# Substitutions in a minibinder against a Rap1a immunity protein domain

The target is a Rap1a immunity protein domain-containing protein from an unclassified Colwellia.

Target sequence: MKILIFLALLSAPFFSQATDTASDLLSDCQAVLDYTDLGQKPKMTPFTACVSYIQGVIDVSTLYSADEFKTPGTLRYCVPNESTNLQIIRVFMKYAKDNPHRLHAPRGAILVLSLQNSFPCKA

Starting minibinder: MSKKERLEKIKEAVNEMMEELIENPEDPELIKAGEKAAEILAKIIAAEEDEEAVAQLQELLQRLKALIITPKNN

All structures and binding effects described here are predicted by computation, not measured.

## 1. I69F

With I69F, the variant is predicted to bind less well than its parent, the best design so far. Binder I69, in helix 3, rests against target V51 and Q55, and its backbone hydrogen-bonds to target N85. The phenylalanine variant has no reliable docked structure. A rigid aromatic ring may be too bulky for this site, and I69 stays.

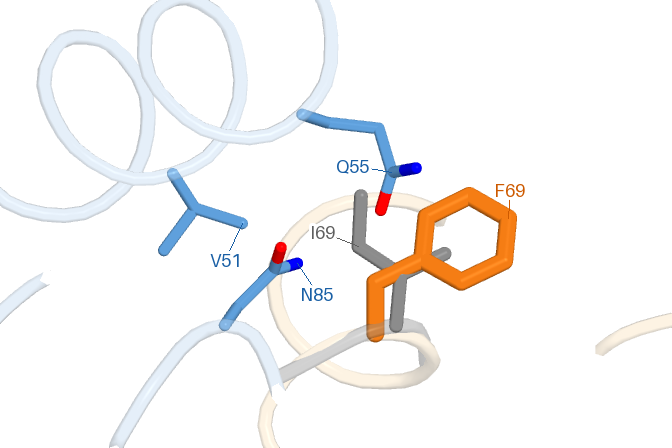
I69F, with the old side chain in gray, the new one in orange, and target V51, Q55 and N85 in blue. In every panel, a dashed line is a polar contact in that particular model; a bond that most other predictions lack is treated as absent in the text.

## 2. A66L/K72A

Consider A66L/K72A, which severely hurts predicted binding. Binder A66 in helix 3 nestles against target F47, T48 and V51, while K72 in the C-terminal loop forms a backbone hydrogen bond with target N85. The variant cannot be placed with confidence. Alanine can still make a backbone bond, so crowding by leucine is the likelier cause, although the pair does not separate the effects. Neither substitution is kept.

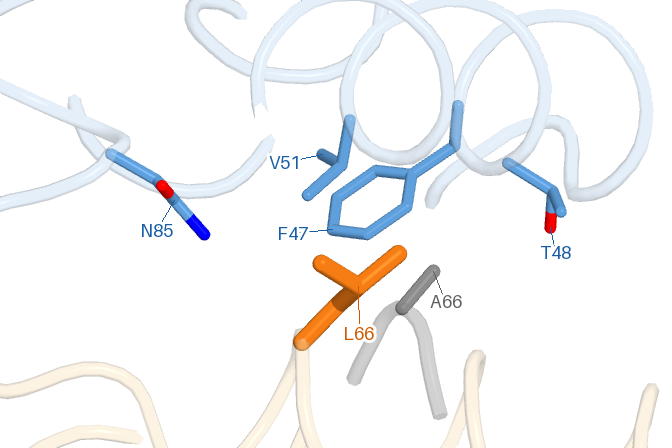
A66L beside target F47, T48, V51 and N85.

## 3. L67I/N74Y

Placed in the parent, L67I/N74Y shifts predicted binding unfavorably. Binder L67 in helix 3 contacts target M44 and F47. The terminal N74 lies against target I58 and hydrogen-bonds to the backbone of S83 and T84. Isoleucine moves a branch closer to the helix backbone, and tyrosine replaces a compact amide with a large ring. Either could explain the variant's uncertain docking, and both are discarded.

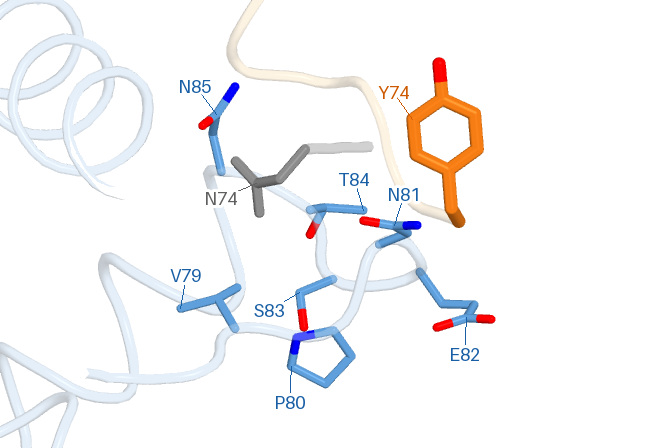
N74Y, overlaid on the parent's pose, with the target segment from V79 to N85.

## 4. I22E

Taken on its own, I22E appears to disfavor binding strongly in the model. Binder I22 in helix 1 sits against target Y35 and P42, and its backbone hydrogen-bonds to Y35. With glutamate, no dependable binding mode emerges. Covering these rings with a carboxylate probably sacrifices hydrophobic contact and strips water from a charge. The parent is retained.

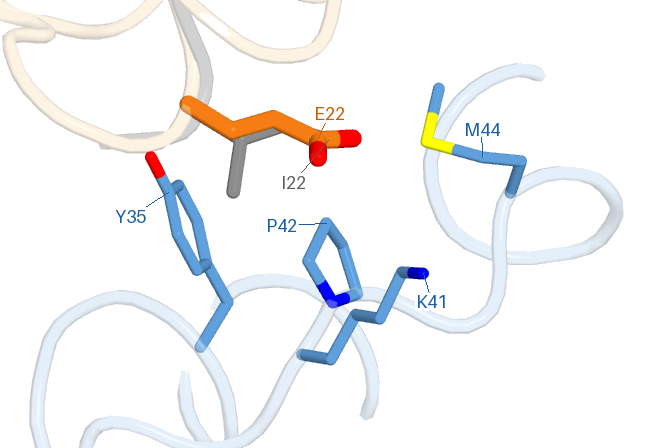
I22E, overlaid on the parent's pose, near target Y35, K41, P42 and M44.

## 5. P25I

With P25I, computed binding drops sharply. Binder P25 lies in the loop after helix 1 and only grazes target Y35, yet the isoleucine variant has no well-defined pose. So slight a contact does not explain the loss. Proline restricts backbone rotation and may hold this loop in a useful shape. P25 stays.

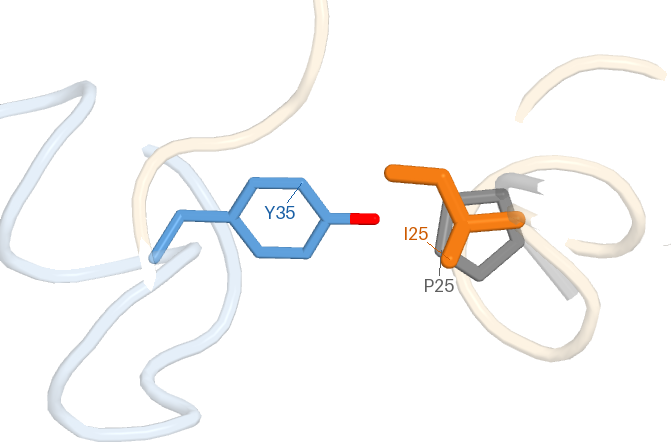
P25I, overlaid on the parent's pose, near target Y35.

## 6. I22L

Following I22L, the binder is expected to bind much more weakly. The contacts of I22 with target Y35 and P42 give way to an uncertain placement. Leucine matches isoleucine in size and hydrophobicity but branches one carbon farther from the backbone. The site therefore seems to select for shape as well as nonpolar character, and isoleucine is retained.

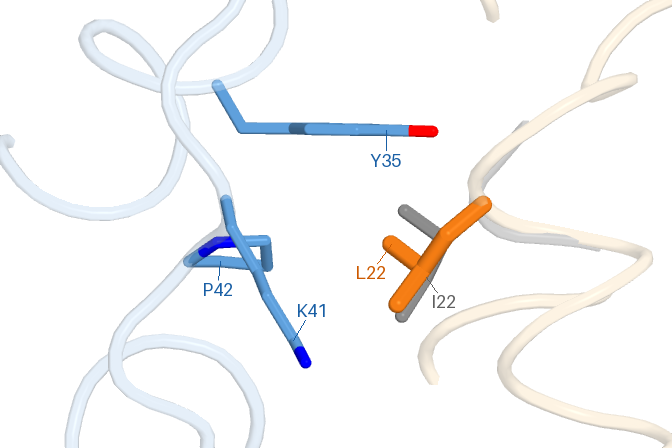
I22L beside target Y35, K41 and P42.

## 7. Q62A/R63H

If Q62A/R63H is introduced, the variant is predicted to outperform the parent. Both positions lie in helix 3. Binder residue 62 only brushes target T48, before and after. R63 lies against target M44 and T48 and hydrogen-bonds to T45; H63 keeps that packing but bonds to T48 instead.

The binder shifts, bringing its T70 against target F47. It loses the I69 bond to target N85, along with N74's contact with I58 and its backbone-to-backbone bond with S83. The compact histidine may suit this surface better than a long, flexible arginine, but neither substitution can be credited alone. This variant becomes the parent.

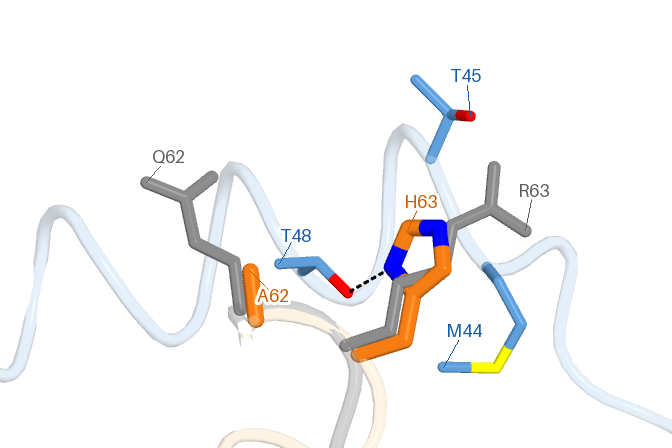
Q62A/R63H beside target M44, T45 and T48.

## 8. H63Y

Next is H63Y, which greatly hurts modelled binding. Binder H63 both contacts target M44 and T48 and hydrogen-bonds to T48, whereas the tyrosine variant finds no convincing pose. Arginine and histidine both fit here, so length alone is an unlikely explanation. Tyrosine's larger rigid ring may be unable to settle while placing its hydroxyl near a partner. H63 stays.

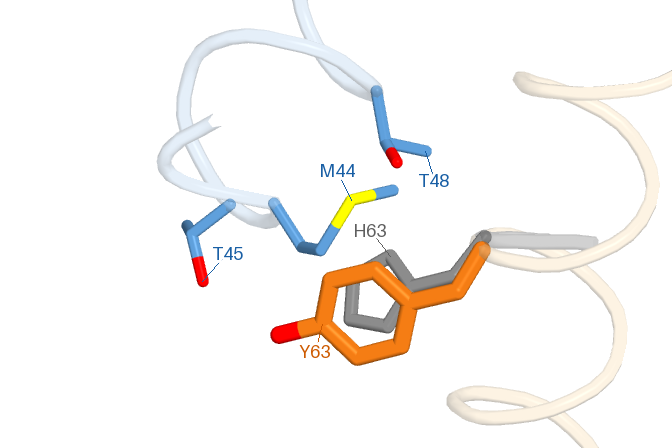
H63Y, overlaid on the parent's pose, near target M44, T45 and T48.

## 9. L67E

When placed in the parent, L67E shifts predicted binding far in the unfavorable direction. Binder L67 covers target M44 and F47, and its replacement leaves the docking unresolved. Neither methionine nor phenylalanine can compensate a buried negative charge, which is the probable reason. Leucine is kept.

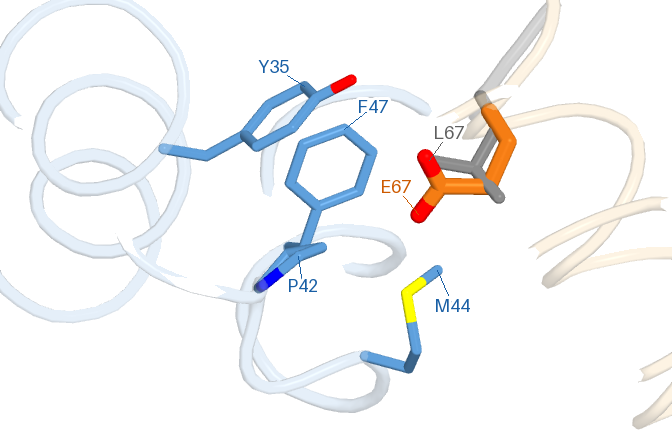
L67E, overlaid on the parent's pose, near target Y35, P42, M44 and F47.

## 10. E19D

On its own, E19D appears to favor binding strongly in the model. Binder E19 in helix 1 forms a salt bridge with target K41 in the starting design, but in the current parent it has no persistent target contact, and neither does D19. The pose shifts, and contacts are gained elsewhere: binder I22 against target Y35, the I69 backbone with N85, and N73 against E82. The benefit seems indirect, and the contacts do not show why a shorter acid produces it. E19D is carried forward.

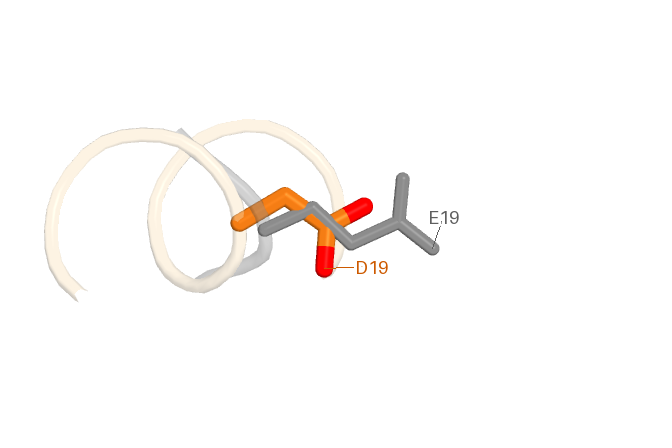
E19D, with no target residue close enough to be drawn.

## 11. N73S

With N73S, binding falls steeply, according to the model. Binder N73 in the C-terminal loop leans on target E82, while serine makes no lasting contact. The binder moves, N74 loses its contact with target I58 and its backbone bond with N81, and the distant I22 loses its packing against Y35. Serine may be too short to steady the tail, with consequences across the interface. N73 stays.

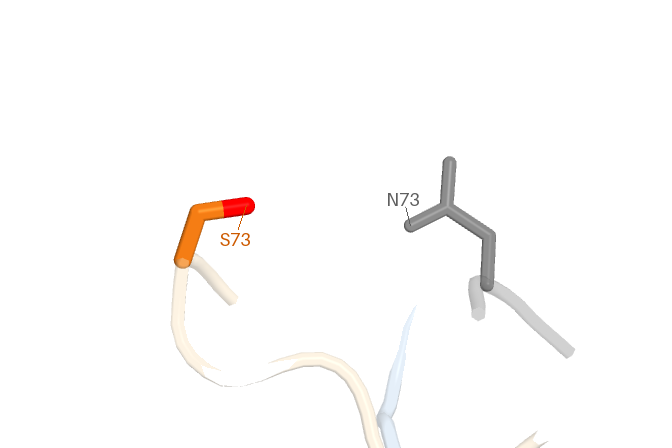
N73S, with the parent overlaid on the new pose and no target residue close enough to be drawn.

## 12. A66L/N73T

Following A66L/N73T, predicted binding is far weaker. In the parent, binder A66 meets target F47, T48 and V51, and N73 meets E82; the variant has no trustworthy pose. Leucine could crowd the first site, and threonine, like serine, could fall short at the second. Their contributions cannot be separated, and both are dropped.

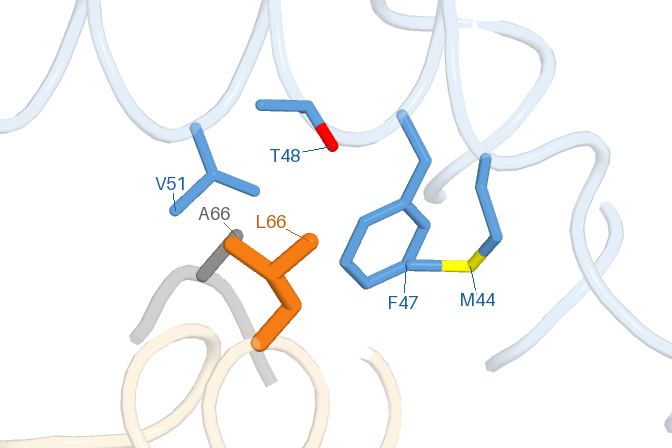
A66L beside target M44, F47, T48 and V51.

## 13. L21Y/E59Q

If L21Y/E59Q is introduced, the parent is predicted to remain much the better binder. Binder residue 21 in helix 1 only skims target Y35 as either leucine or tyrosine, and residue 59 in helix 3 loses its faint contact with target T45.

In the shifted pose, binder D19 gains a salt bridge with target K41, and L67 trades M44 for Y35. The backbone bonds from I22 to target Y35 and from I69 to N85 disappear. The new salt bridge apparently cannot offset these losses. Which substitution drives the movement is unclear, and neither is kept.

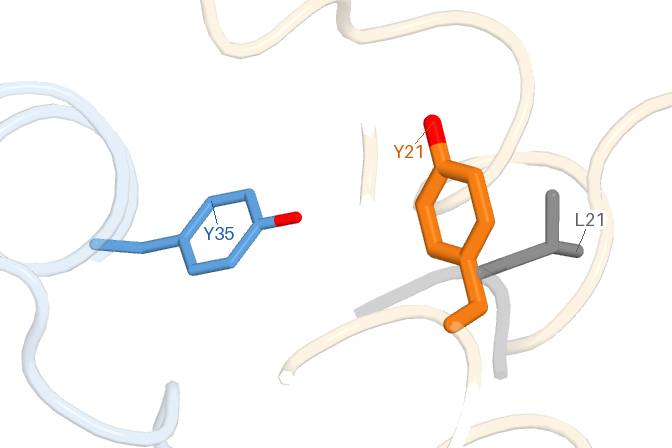
L21Y beside target Y35.

## 14. T70F

Now consider T70F, which helps predicted binding. In the parent, binder T70 in helix 3 contributes a backbone hydrogen bond with target L86. Phenylalanine preserves it and adds side-chain contacts with target Y35, T36, F47 and V51. Binder H63 also gains a hydrogen bond to the target's M44 backbone. The ring probably fills a largely hydrophobic pocket that threonine leaves underused. This variant becomes the parent.

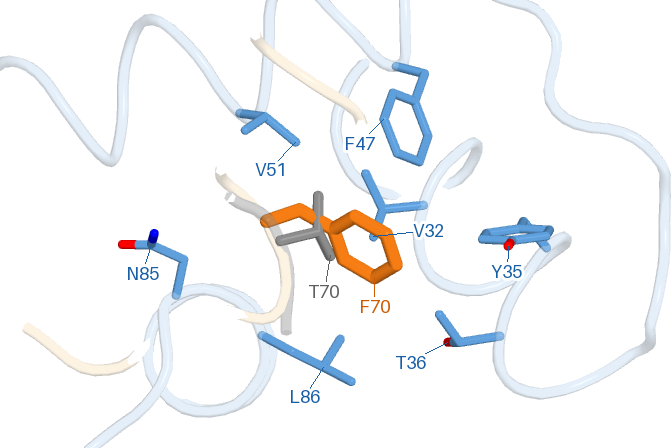
T70F among target V32, Y35, T36, F47, V51, N85 and L86.

## 15. I69L/K72S

Placed in the parent, I69L/K72S leaves predicted binding about where it was. Binder L69 lacks isoleucine's contacts with target V51 and Q55, but positions 69 and 72 both keep their backbone bonds to target N85. In this parent, those bonds seem to matter more than the side chains, provided the replacements fit. With no clear gain, the pair is not adopted.

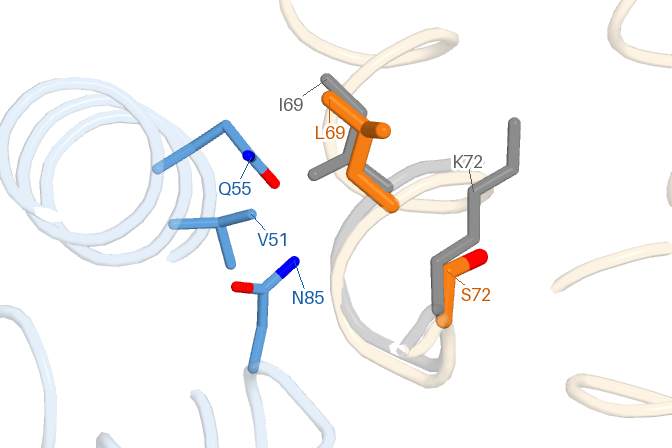
I69L/K72S beside target V51, Q55 and N85.

## 16. A66L

Taken alone, A66L appears to disfavor binding heavily in the model. The close fit of binder A66 against target F47, T48 and V51 is again replaced by unreliable docking. This variant isolates the substitution and suggests that leucine could account for the losses in variants 2 and 12. Helix 3 probably approaches the target too closely here to admit it. A66 stays.

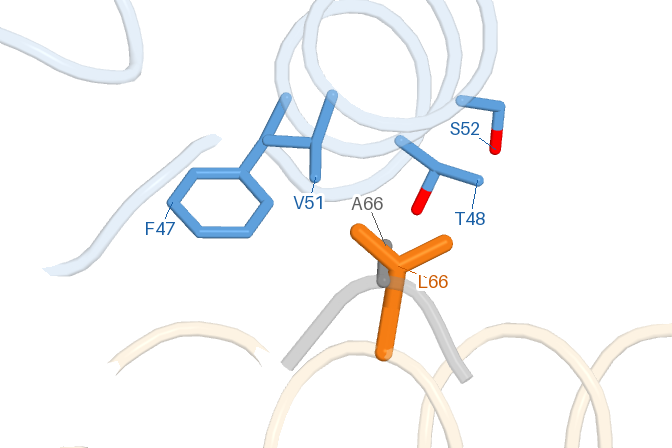
A66L beside target F47, T48, V51 and S52.

## 17. A62D

With A62D, computed binding holds roughly steady. Binder residue 62 remains in marginal contact with target T48, although H63 loses its bond to the target's M44 backbone. A charge is presumably tolerated because this edge position remains exposed to water. The parent is unchanged.

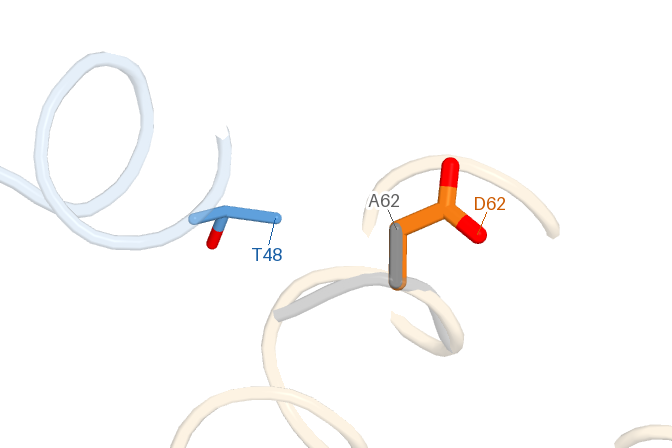
A62D near target T48.

## 18. A66F/K72L

Following A66F/K72L, the binder is expected to bind far more weakly. The parent's contacts, binder A66 with target F47, T48 and V51 and the K72 backbone with N85, give way to an ill-defined complex. Phenylalanine is bulkier still than leucine, so crowding at 66 is plausible, though K72L may contribute. Neither is kept.

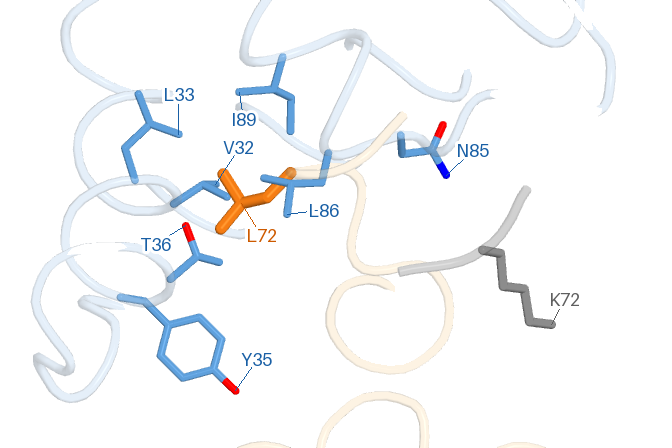
K72L, overlaid on the parent's pose, near target V32, L33, Y35, T36, N85, L86 and I89.

## 19. I22V

If I22V is introduced, the variant is predicted to roughly match the parent. Binder V22 preserves the contacts with target Y35 and P42 and the backbone bond to Y35, while binder M18 loses contact with target M44. Valine shares isoleucine's branch at the β-carbon, which leucine and glutamate lack. That shape may be what the site requires, although those substitutions were made in an earlier parent. I22 is retained.

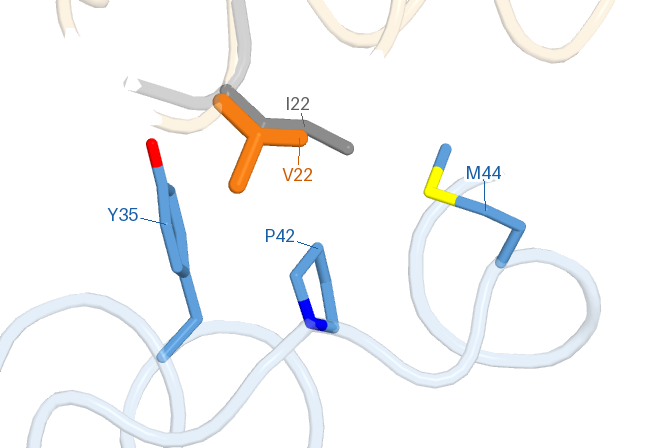
I22V beside target Y35, P42 and M44.

## The resulting design

The best design is variant 14, which carries E19D/Q62A/R63H/T70F. It is predicted to bind far better than the starting design, and its interface is modelled with confidence.

Final sequence: MSKKERLEKIKEAVNEMMDELIENPEDPELIKAGEKAAEILAKIIAAEEDEEAVAQLQELLAHLKALIIFPKNN

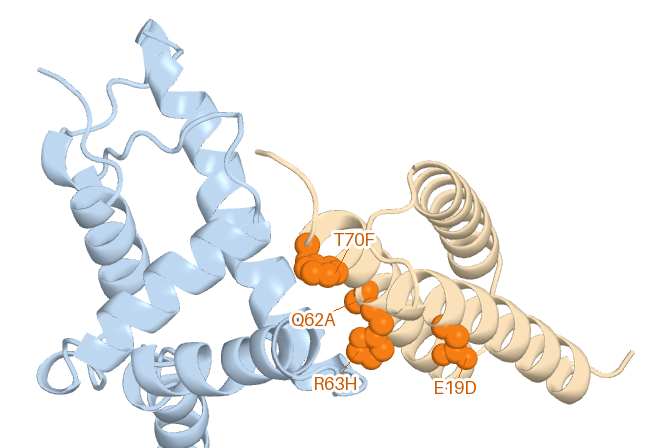
The final complex, with the target in pale blue, the binder in pale orange, and side chains that differ from the start as orange spheres.

## What the target wants from a binder

The predictions favor a closely fitted helix 3 over the target surface around M44, F47, T48 and V51. This means a small alanine at binder position 66, leucine at 67, and phenylalanine at 70 reaching toward target Y35 and T36. Histidine at 63 supplies both packing and hydrogen bonds, while 69 accepts isoleucine or leucine.

In helix 1, the predictions favor a β-branched hydrophobic residue at 22 against target Y35 and P42, with proline at 25 in the following loop. Binder M18 adds contact with target M44, and aspartate is preferred to glutamate at 19, apparently indirectly. At the C-terminal end, backbone bonds from binder 69, 70 and 72 engage target N85 and L86, while N73 and N74 hold the tail against the target's N81 to N85 segment.

Binder positions 62 and 72 appear to allow some variation. The models argue against bulk at 66, glutamate at 22 or 67, leucine at 22, isoleucine at 25, tyrosine at 63, phenylalanine at 69, and serine at 73.